# Fitting a nanobody to a thermonuclease family protein

A phenylalanine projects from a helix of the target, a thermonuclease family protein, with glutamates and serines nearby. This patch, part oily and part polar, is the site our nanobody covers. Every structure here is a model, and every verdict on binding is a prediction drawn from it, not a measurement.

Target sequence: MTDETDLYFYKATVRRVVDGDTVDLDVDLGMKCHVHERIRFNNFDAPETYGVKKDSEEYQRGLAAKIELQTLLPVGREVFVKTFKDKTGKYGRYIAQIFTGGINVGEFMVSSGHEK

Starting nanobody: QVQLVESGGGLVQAGGSLRLSCAASGSIFRIVRAGWYRQAPGKERELVAAILETGFTFYADSVKGRFTISRDNAKNTVYLQMNSLKPEDTAVYYCNFRVRESISSSGYYVSYWGKGTPVTVSS

Predicted complex (target, then binder):
Amino acid sequence: MTDETDLYFYKATVRRVVDGDTVDLDVDLGMKCHVHERIRFNNFDAPETYGVKKDSEEYQRGLAAKIELQTLLPVGREVFVKTFKDKTGKYGRYIAQIFTGGINVGEFMVSSGHEK
Amino acid sequence: QVQLVESGGGLVQAGGSLRLSCAASGSIFRIVRAGWYRQAPGKERELVAAILETGFTFYADSVKGRFTISRDNAKNTVYLQMNSLKPEDTAVYYCNFRVRESISSSGYYVSYWGKGTPVTVSS
Repeated sequence: MTDETDLYFYKATVRRVVDGDTVDLDVDLGMKCHVHERIRFNNFDAPETYGVKKDSEEYQRGLAAKIELQTLLPVGREVFVKTFKDKTGKYGRYIAQIFTGGINVGEFMVSSGHEK
Repeated sequence: QVQLVESGGGLVQAGGSLRLSCAASGSIFRIVRAGWYRQAPGKERELVAAILETGFTFYADSVKGRFTISRDNAKNTVYLQMNSLKPEDTAVYYCNFRVRESISSSGYYVSYWGKGTPVTVSS
């Protein structure tokens, strides 16, 4: 039996890590169709690096989160992304969960102490 | 200063087992996560297994059911039991500790990495 949780699950390739909770992906939609999307984690919120002083604790924690995420998601890494019916307008980011090697990346980041 | 020392690597036949250890020297306040990464020649470093201070564990799909991570907090040591080894497990294995440096309100996390221990699984 299929329900909504079986939808919106795609193979993707990491294009770059933008910050501690945002990743650019090349998403394989099948049928030779690929899209480039900016994905924000739905289950993880990293400390801010924008608009904060670079010597602040928040900036340093945000940079550490970005570095950790880059280690998990190097450019070119094949991942799975589960997107959700988003509430973003045409200018927003998609919200999603990302899986590498079966590991839920957002969950790993939260459990490792990188949350805001 | 904290140094991580891996041991237990080496050459083993396919189907065999190895037990990796990673011990920290120096003063450590609190290890919030310990883990193992591996890197094969020409490939990106990948997370293999991790264990949180709560006891919760993460495993890559490629090693689930074959590898077990555990920790001994009294010795600041993490272990990786690797069973049913396959040639594709051949890599340099690196341990990683994520540590809370202080109990103060300005405390932060620091990651320490070992130098790596090579594992070769022959067919």

Residues are numbered sequentially along each chain, not by an antibody scheme.

In the starting model, the binder's L47, A50 and F58 gather around that phenylalanine, target F108. Binder R33 touches it too, while forming a salt bridge with target E68. Each trial makes replacements in the best binder so far, called the reference, and is compared with it.

## 1. L52F

In the L52F variant, predicted recognition of the target is poorer. The binder's L52, in CDR2, packs against target S111. With phenylalanine there, the model finds no reliable pose, so new contacts cannot be read. A rigid ring may be too bulky beside this helix.

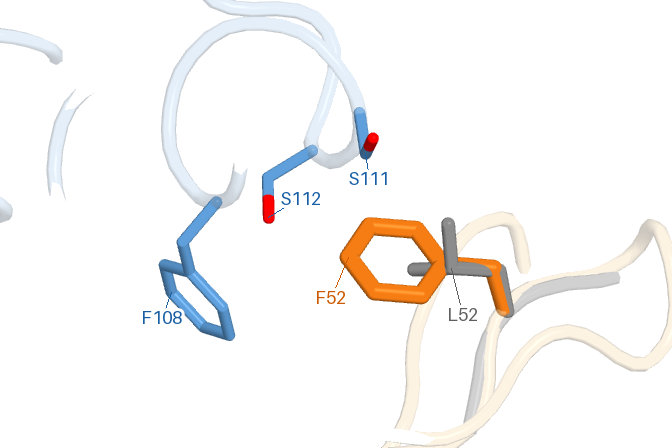
L52F overlaid on the reference pose near target F108, S111 and S112, with the old side chain gray, the new one orange and target residues blue. These views use one predicted model apiece and draw its polar contacts as dashes; the discussion ignores those that don't recur across predictions.

## 2. A50L

Per the model, binding after A50L moves downward. The binder's A50, in CDR2, rests against target F108, and the leucine variant has no dependable placement. A methyl group already reaches the ring, so a longer side chain probably crowds it.

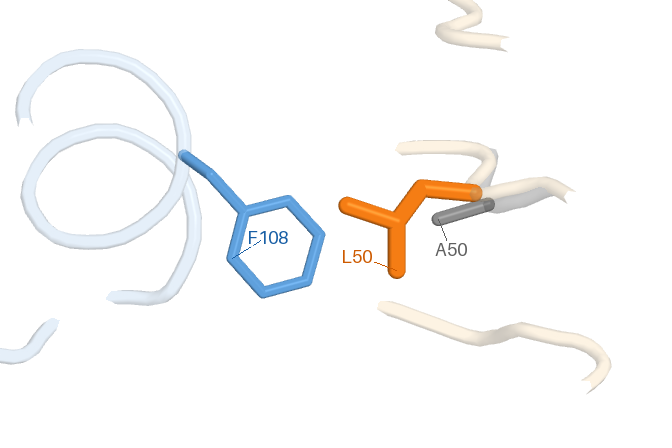
A50L overlaid on the reference pose, beside target F108.

## 3. L52I

With L52I, the binder is expected to bind less tightly. Isoleucine matches leucine in size but branches closer to the backbone, which could alter the packing on target S111. The pose is too uncertain to show why it fares worse in this background.

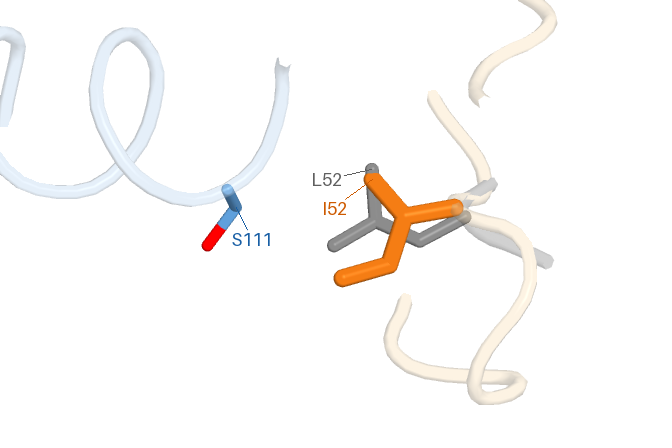
L52I overlaid on the reference pose, beside target S111.

## 4. F58T

Predicted recognition is poorer in the F58T variant. The binder's F58, in CDR2, lies across target I103, E107, F108 and S111. Threonine is probably too small and polar to cover that surface, and the variant settles into no clear pose.

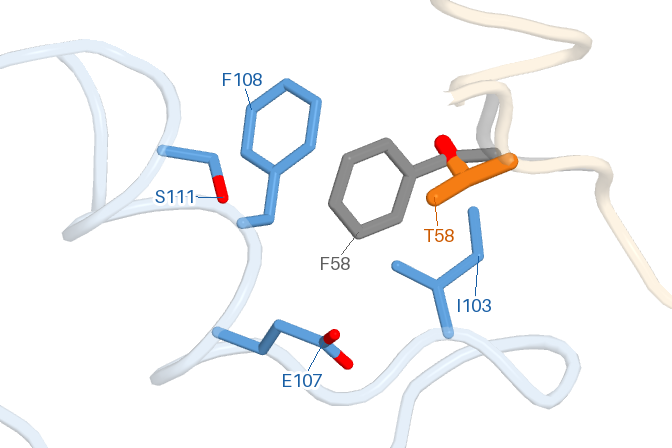
F58T overlaid on the reference pose, with target I103, E107, F108 and S111.

## 5. F56Y

After F56Y, modelled binding drops. The binder's F56, also in CDR2, makes no lasting contact with the target, and adding a hydroxyl leaves the docking uncertain. The contacts do not explain the loss.

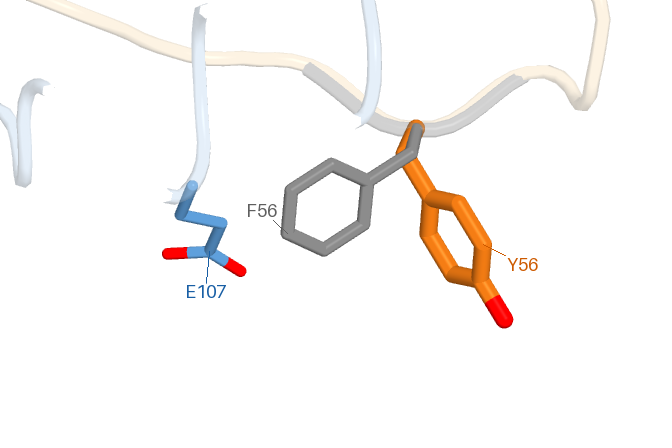
F56Y overlaid on the reference pose, near target E107.

## 6. L52I and S111W

With L52I and S111W together, the binder is expected to bind less tightly. The binder's own S111, in CDR3, has no stable contact, while its L52 touches the target's S111. No trustworthy pose emerges. Since L52I alone is already unfavorable here, the tryptophan's effect is unclear.

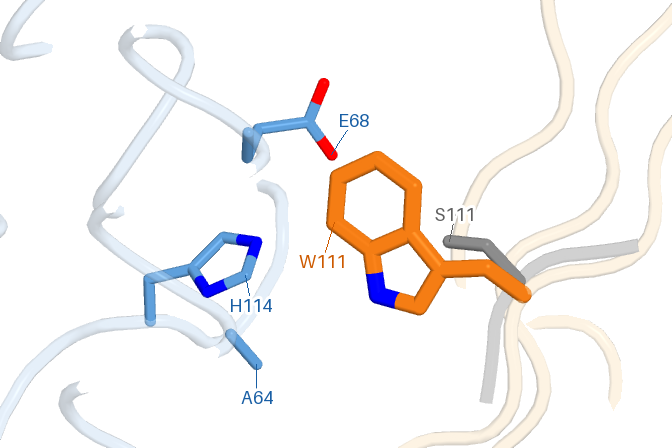
Binder S111W overlaid on the reference pose, near target A64, E68 and H114.

## 7. R33Q

In the R33Q variant, computed recognition is poorer. The binder's R33, in CDR1, pairs with target E68, packs against F108 and hydrogen-bonds to S112. Glutamine can donate hydrogen bonds but is shorter and uncharged. The model cannot place this variant firmly, plausibly because the salt bridge is gone.

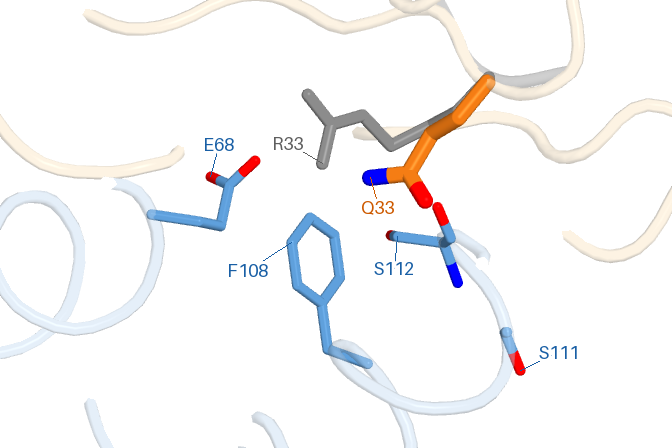
R33Q overlaid on the reference pose, with target E68, F108, S111 and S112.

## 8. R33Y

Modelled binding also moves downward after R33Y. Tyrosine could in principle offer a ring to target F108 and a hydroxyl to S112, but it has no charge for E68. Again no convincing pose appears, and the starting design remains the reference.

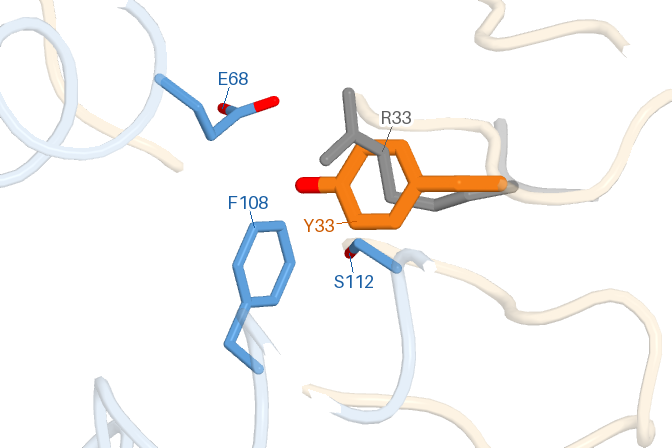
R33Y overlaid on the reference pose, with target E68, F108 and S112.

## 9. F56K

With F56K, the binder is expected to bind much more tightly. Where phenylalanine had no steady partner, lysine forms a salt bridge with target E107. Tyrosine did not help at this position, which suggests that the opportunity lies in a flexible, positive side chain. F56K enters the reference.

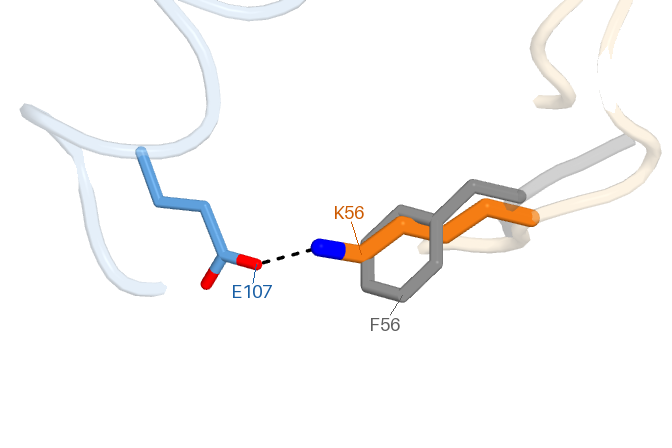
F56K beside target E107.

## 10. V32I

In the V32I variant, predicted recognition is better. The binder's V32, in CDR1, makes no consistent contact, whereas isoleucine packs against target S112. The extra carbon seems to close a small gap while preserving valine's branched shape. V32I is carried forward.

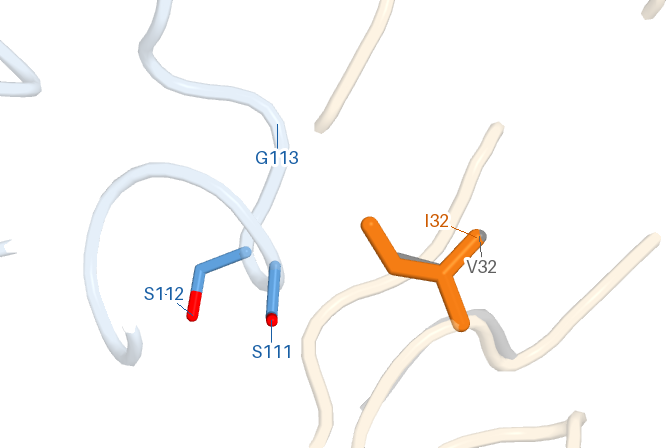
V32I near target S111, S112 and G113.

## 11. Y109F

Per the model, binding after Y109F moves neither up nor down to any real degree. Either ring at this CDR3 position lies against target G113, whose lack of a side chain lets it approach the backbone. The hydroxyl appears dispensable, but the reference keeps tyrosine.

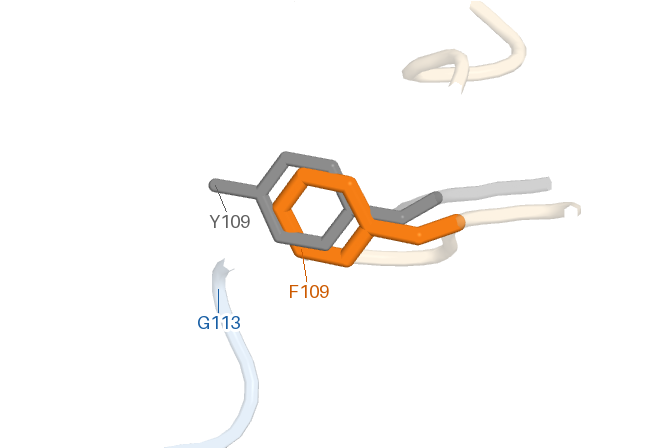
Y109F beside target G113.

## 12. F58K and S106N

With F58K and S106N, the binder is expected to bind far less tightly. In the reference, binder F58 covers target E107, F108 and S111, while S106 in CDR3 only grazes target E57. The variant has no reliable pose. Losing the ring is the likelier cause, given F58T, but the replacements are not tested separately.

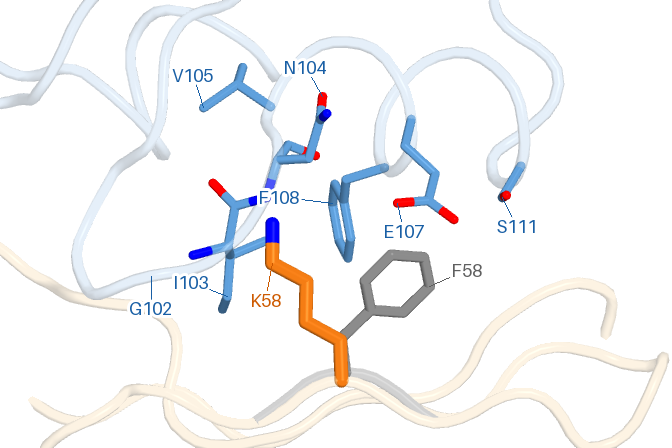
F58K overlaid on the reference pose, with target residues including I103, E107, F108 and S111.

## 13. F58W

Predicted recognition is much poorer in the F58W variant. Tryptophan is aromatic like the phenylalanine it replaces, yet the packing on target E107, F108 and S111 gives way to an uncertain pose. Shape evidently matters here too, and the larger ring may not fit.

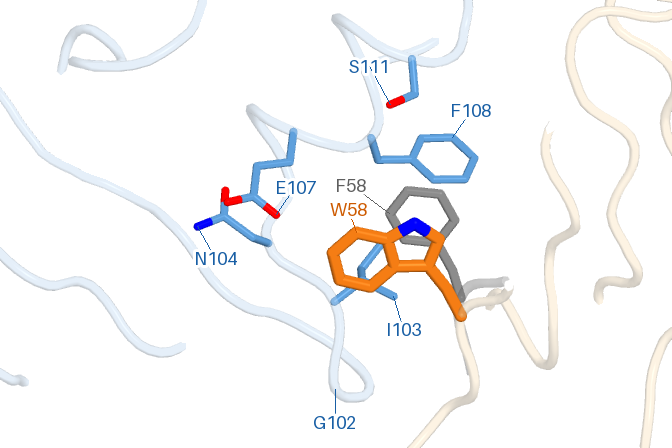
F58W with target residues including I103, E107, F108 and S111.

## 14. L52I

After L52I, now made alongside K56 and I32, modelled binding moves upward. Isoleucine packs on target S111 just as leucine does. Elsewhere, binder K56 gains packing against target E107, while binder I32 loses its contact with target S112 and binder Y108 its packing on target E57.

This replacement was unfavorable in trial 3. Perhaps the K56 salt bridge now steadies CDR2 enough for the new shape to help, though the contacts do not settle this. L52I joins the reference, and the lesson is that a replacement's value can depend on its background.

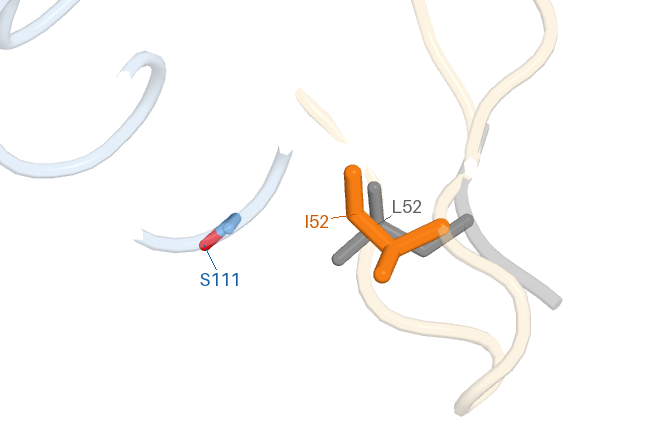
L52I beside target S111.

## 15. R30K and G107R

With R30K and G107R, the binder is expected to bind more tightly. Position 30, in CDR1, has no persistent contact before or after. In CDR3, binder G107 only brushes target E57 and R61. The new arginine hydrogen-bonds to the backbone of target E115 and K116, packs against R61, and hydrogen-bonds to R61 through its own backbone.

These contacts may outweigh the repulsion between the neighboring arginines. They point to G107R, although neither replacement is tested alone. Both are carried forward.

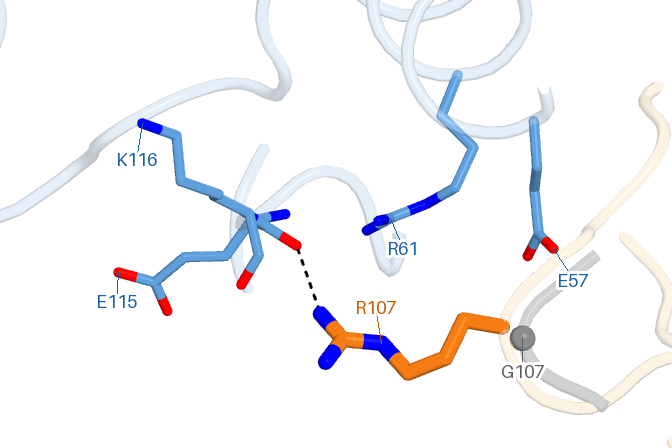
G107R with target E57, R61, E115 and K116.

## 16. F58L and Y108D

In the variant with F58L and Y108D, predicted recognition is poorer. Binder L58 only skims target F108, where phenylalanine also covered E107 and S111. In CDR3, binder Y108 lightly touches target E57, Q60 and R61, and aspartate holds none of them.

Binder K56 also loses its salt bridge and packing with target E107, and binder R107 loses its backbone hydrogen bond to target R61. Either replacement could be loosening its neighbors, so the cost cannot be divided between them.

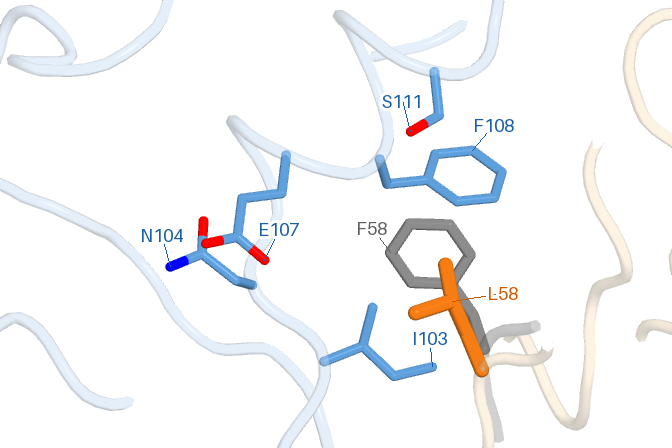
F58L with target I103, N104, E107, F108 and S111.

## 17. R33H

Per the model, binding after R33H falls sharply. Histidine keeps arginine's packing on target F108 and S112 and its hydrogen bond to S112, but loses the salt bridge with E68. Binder Y37 gains a hydrogen bond to E68 while leaving target L72, and binder R107 loses its packing and backbone hydrogen bond with target R61.

Together with the glutamine and tyrosine variants, this suggests that neutral contacts cannot stand in for a long, charged side chain here.

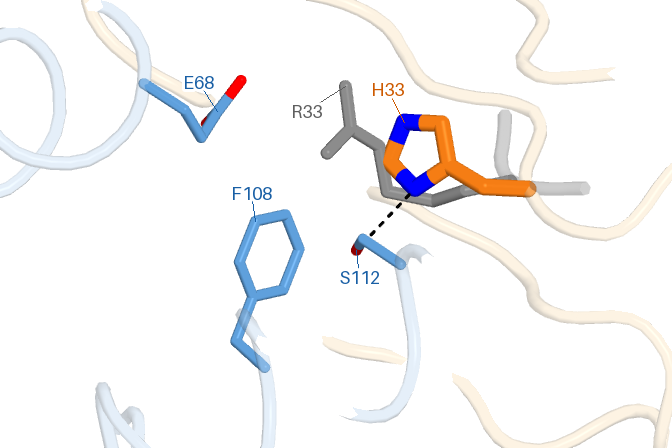
R33H with target E68, F108 and S112.

## What this target wants from a binder

The best design is the reference from trial 15, carrying R30K, V32I, L52I, F56K and G107R. Its modelled interface is confident, and it is predicted to bind far better than the starting nanobody.

Final nanobody: QVQLVESGGGLVQAGGSLRLSCAASGSIFKIIRAGWYRQAPGKERELVAAIIETGKTFYADSVKGRFTISRDNAKNTVYLQMNSLKPEDTAVYYCNFRVRESISSSRYYVSYWGKGTPVTVSS

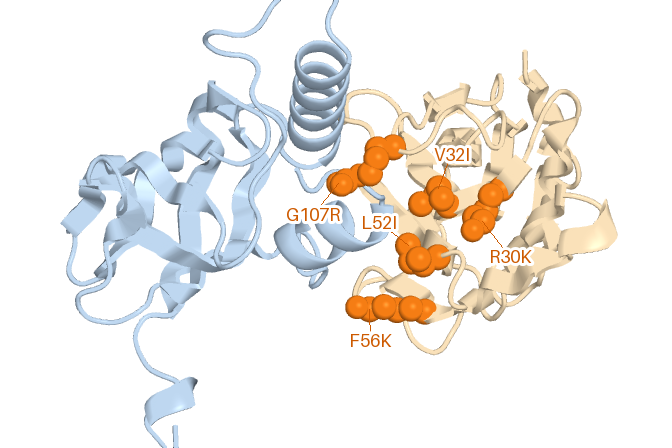
The final complex, with the target pale blue, the binder pale orange and the side chains that differ from the start as orange spheres.

The predictions favor a closely fitted nonpolar surface around target F108, with a small alanine at binder position 50 and phenylalanine at 58. Beside this core they favor long, positive side chains: binder R33 for target E68, and binder K56 for target E107. With K56 and I32 present, isoleucine is preferred at 52, against target S111.

In CDR3, the model favors arginine at 107, introduced together with K30, reaching the backbone at the end of the target chain. Either tyrosine or phenylalanine serves at 109. Binder R98 engages target S112 and H114, while framework residues Y37, L47 and D61 meet target T71, L72, I103 and G101, though no trial varies these binder positions.

The predictions argue against added bulk at 50, a ring at 52 or 56, a smaller or larger side chain at 58, and above all any loss of the charged pairings with target E68 and E107.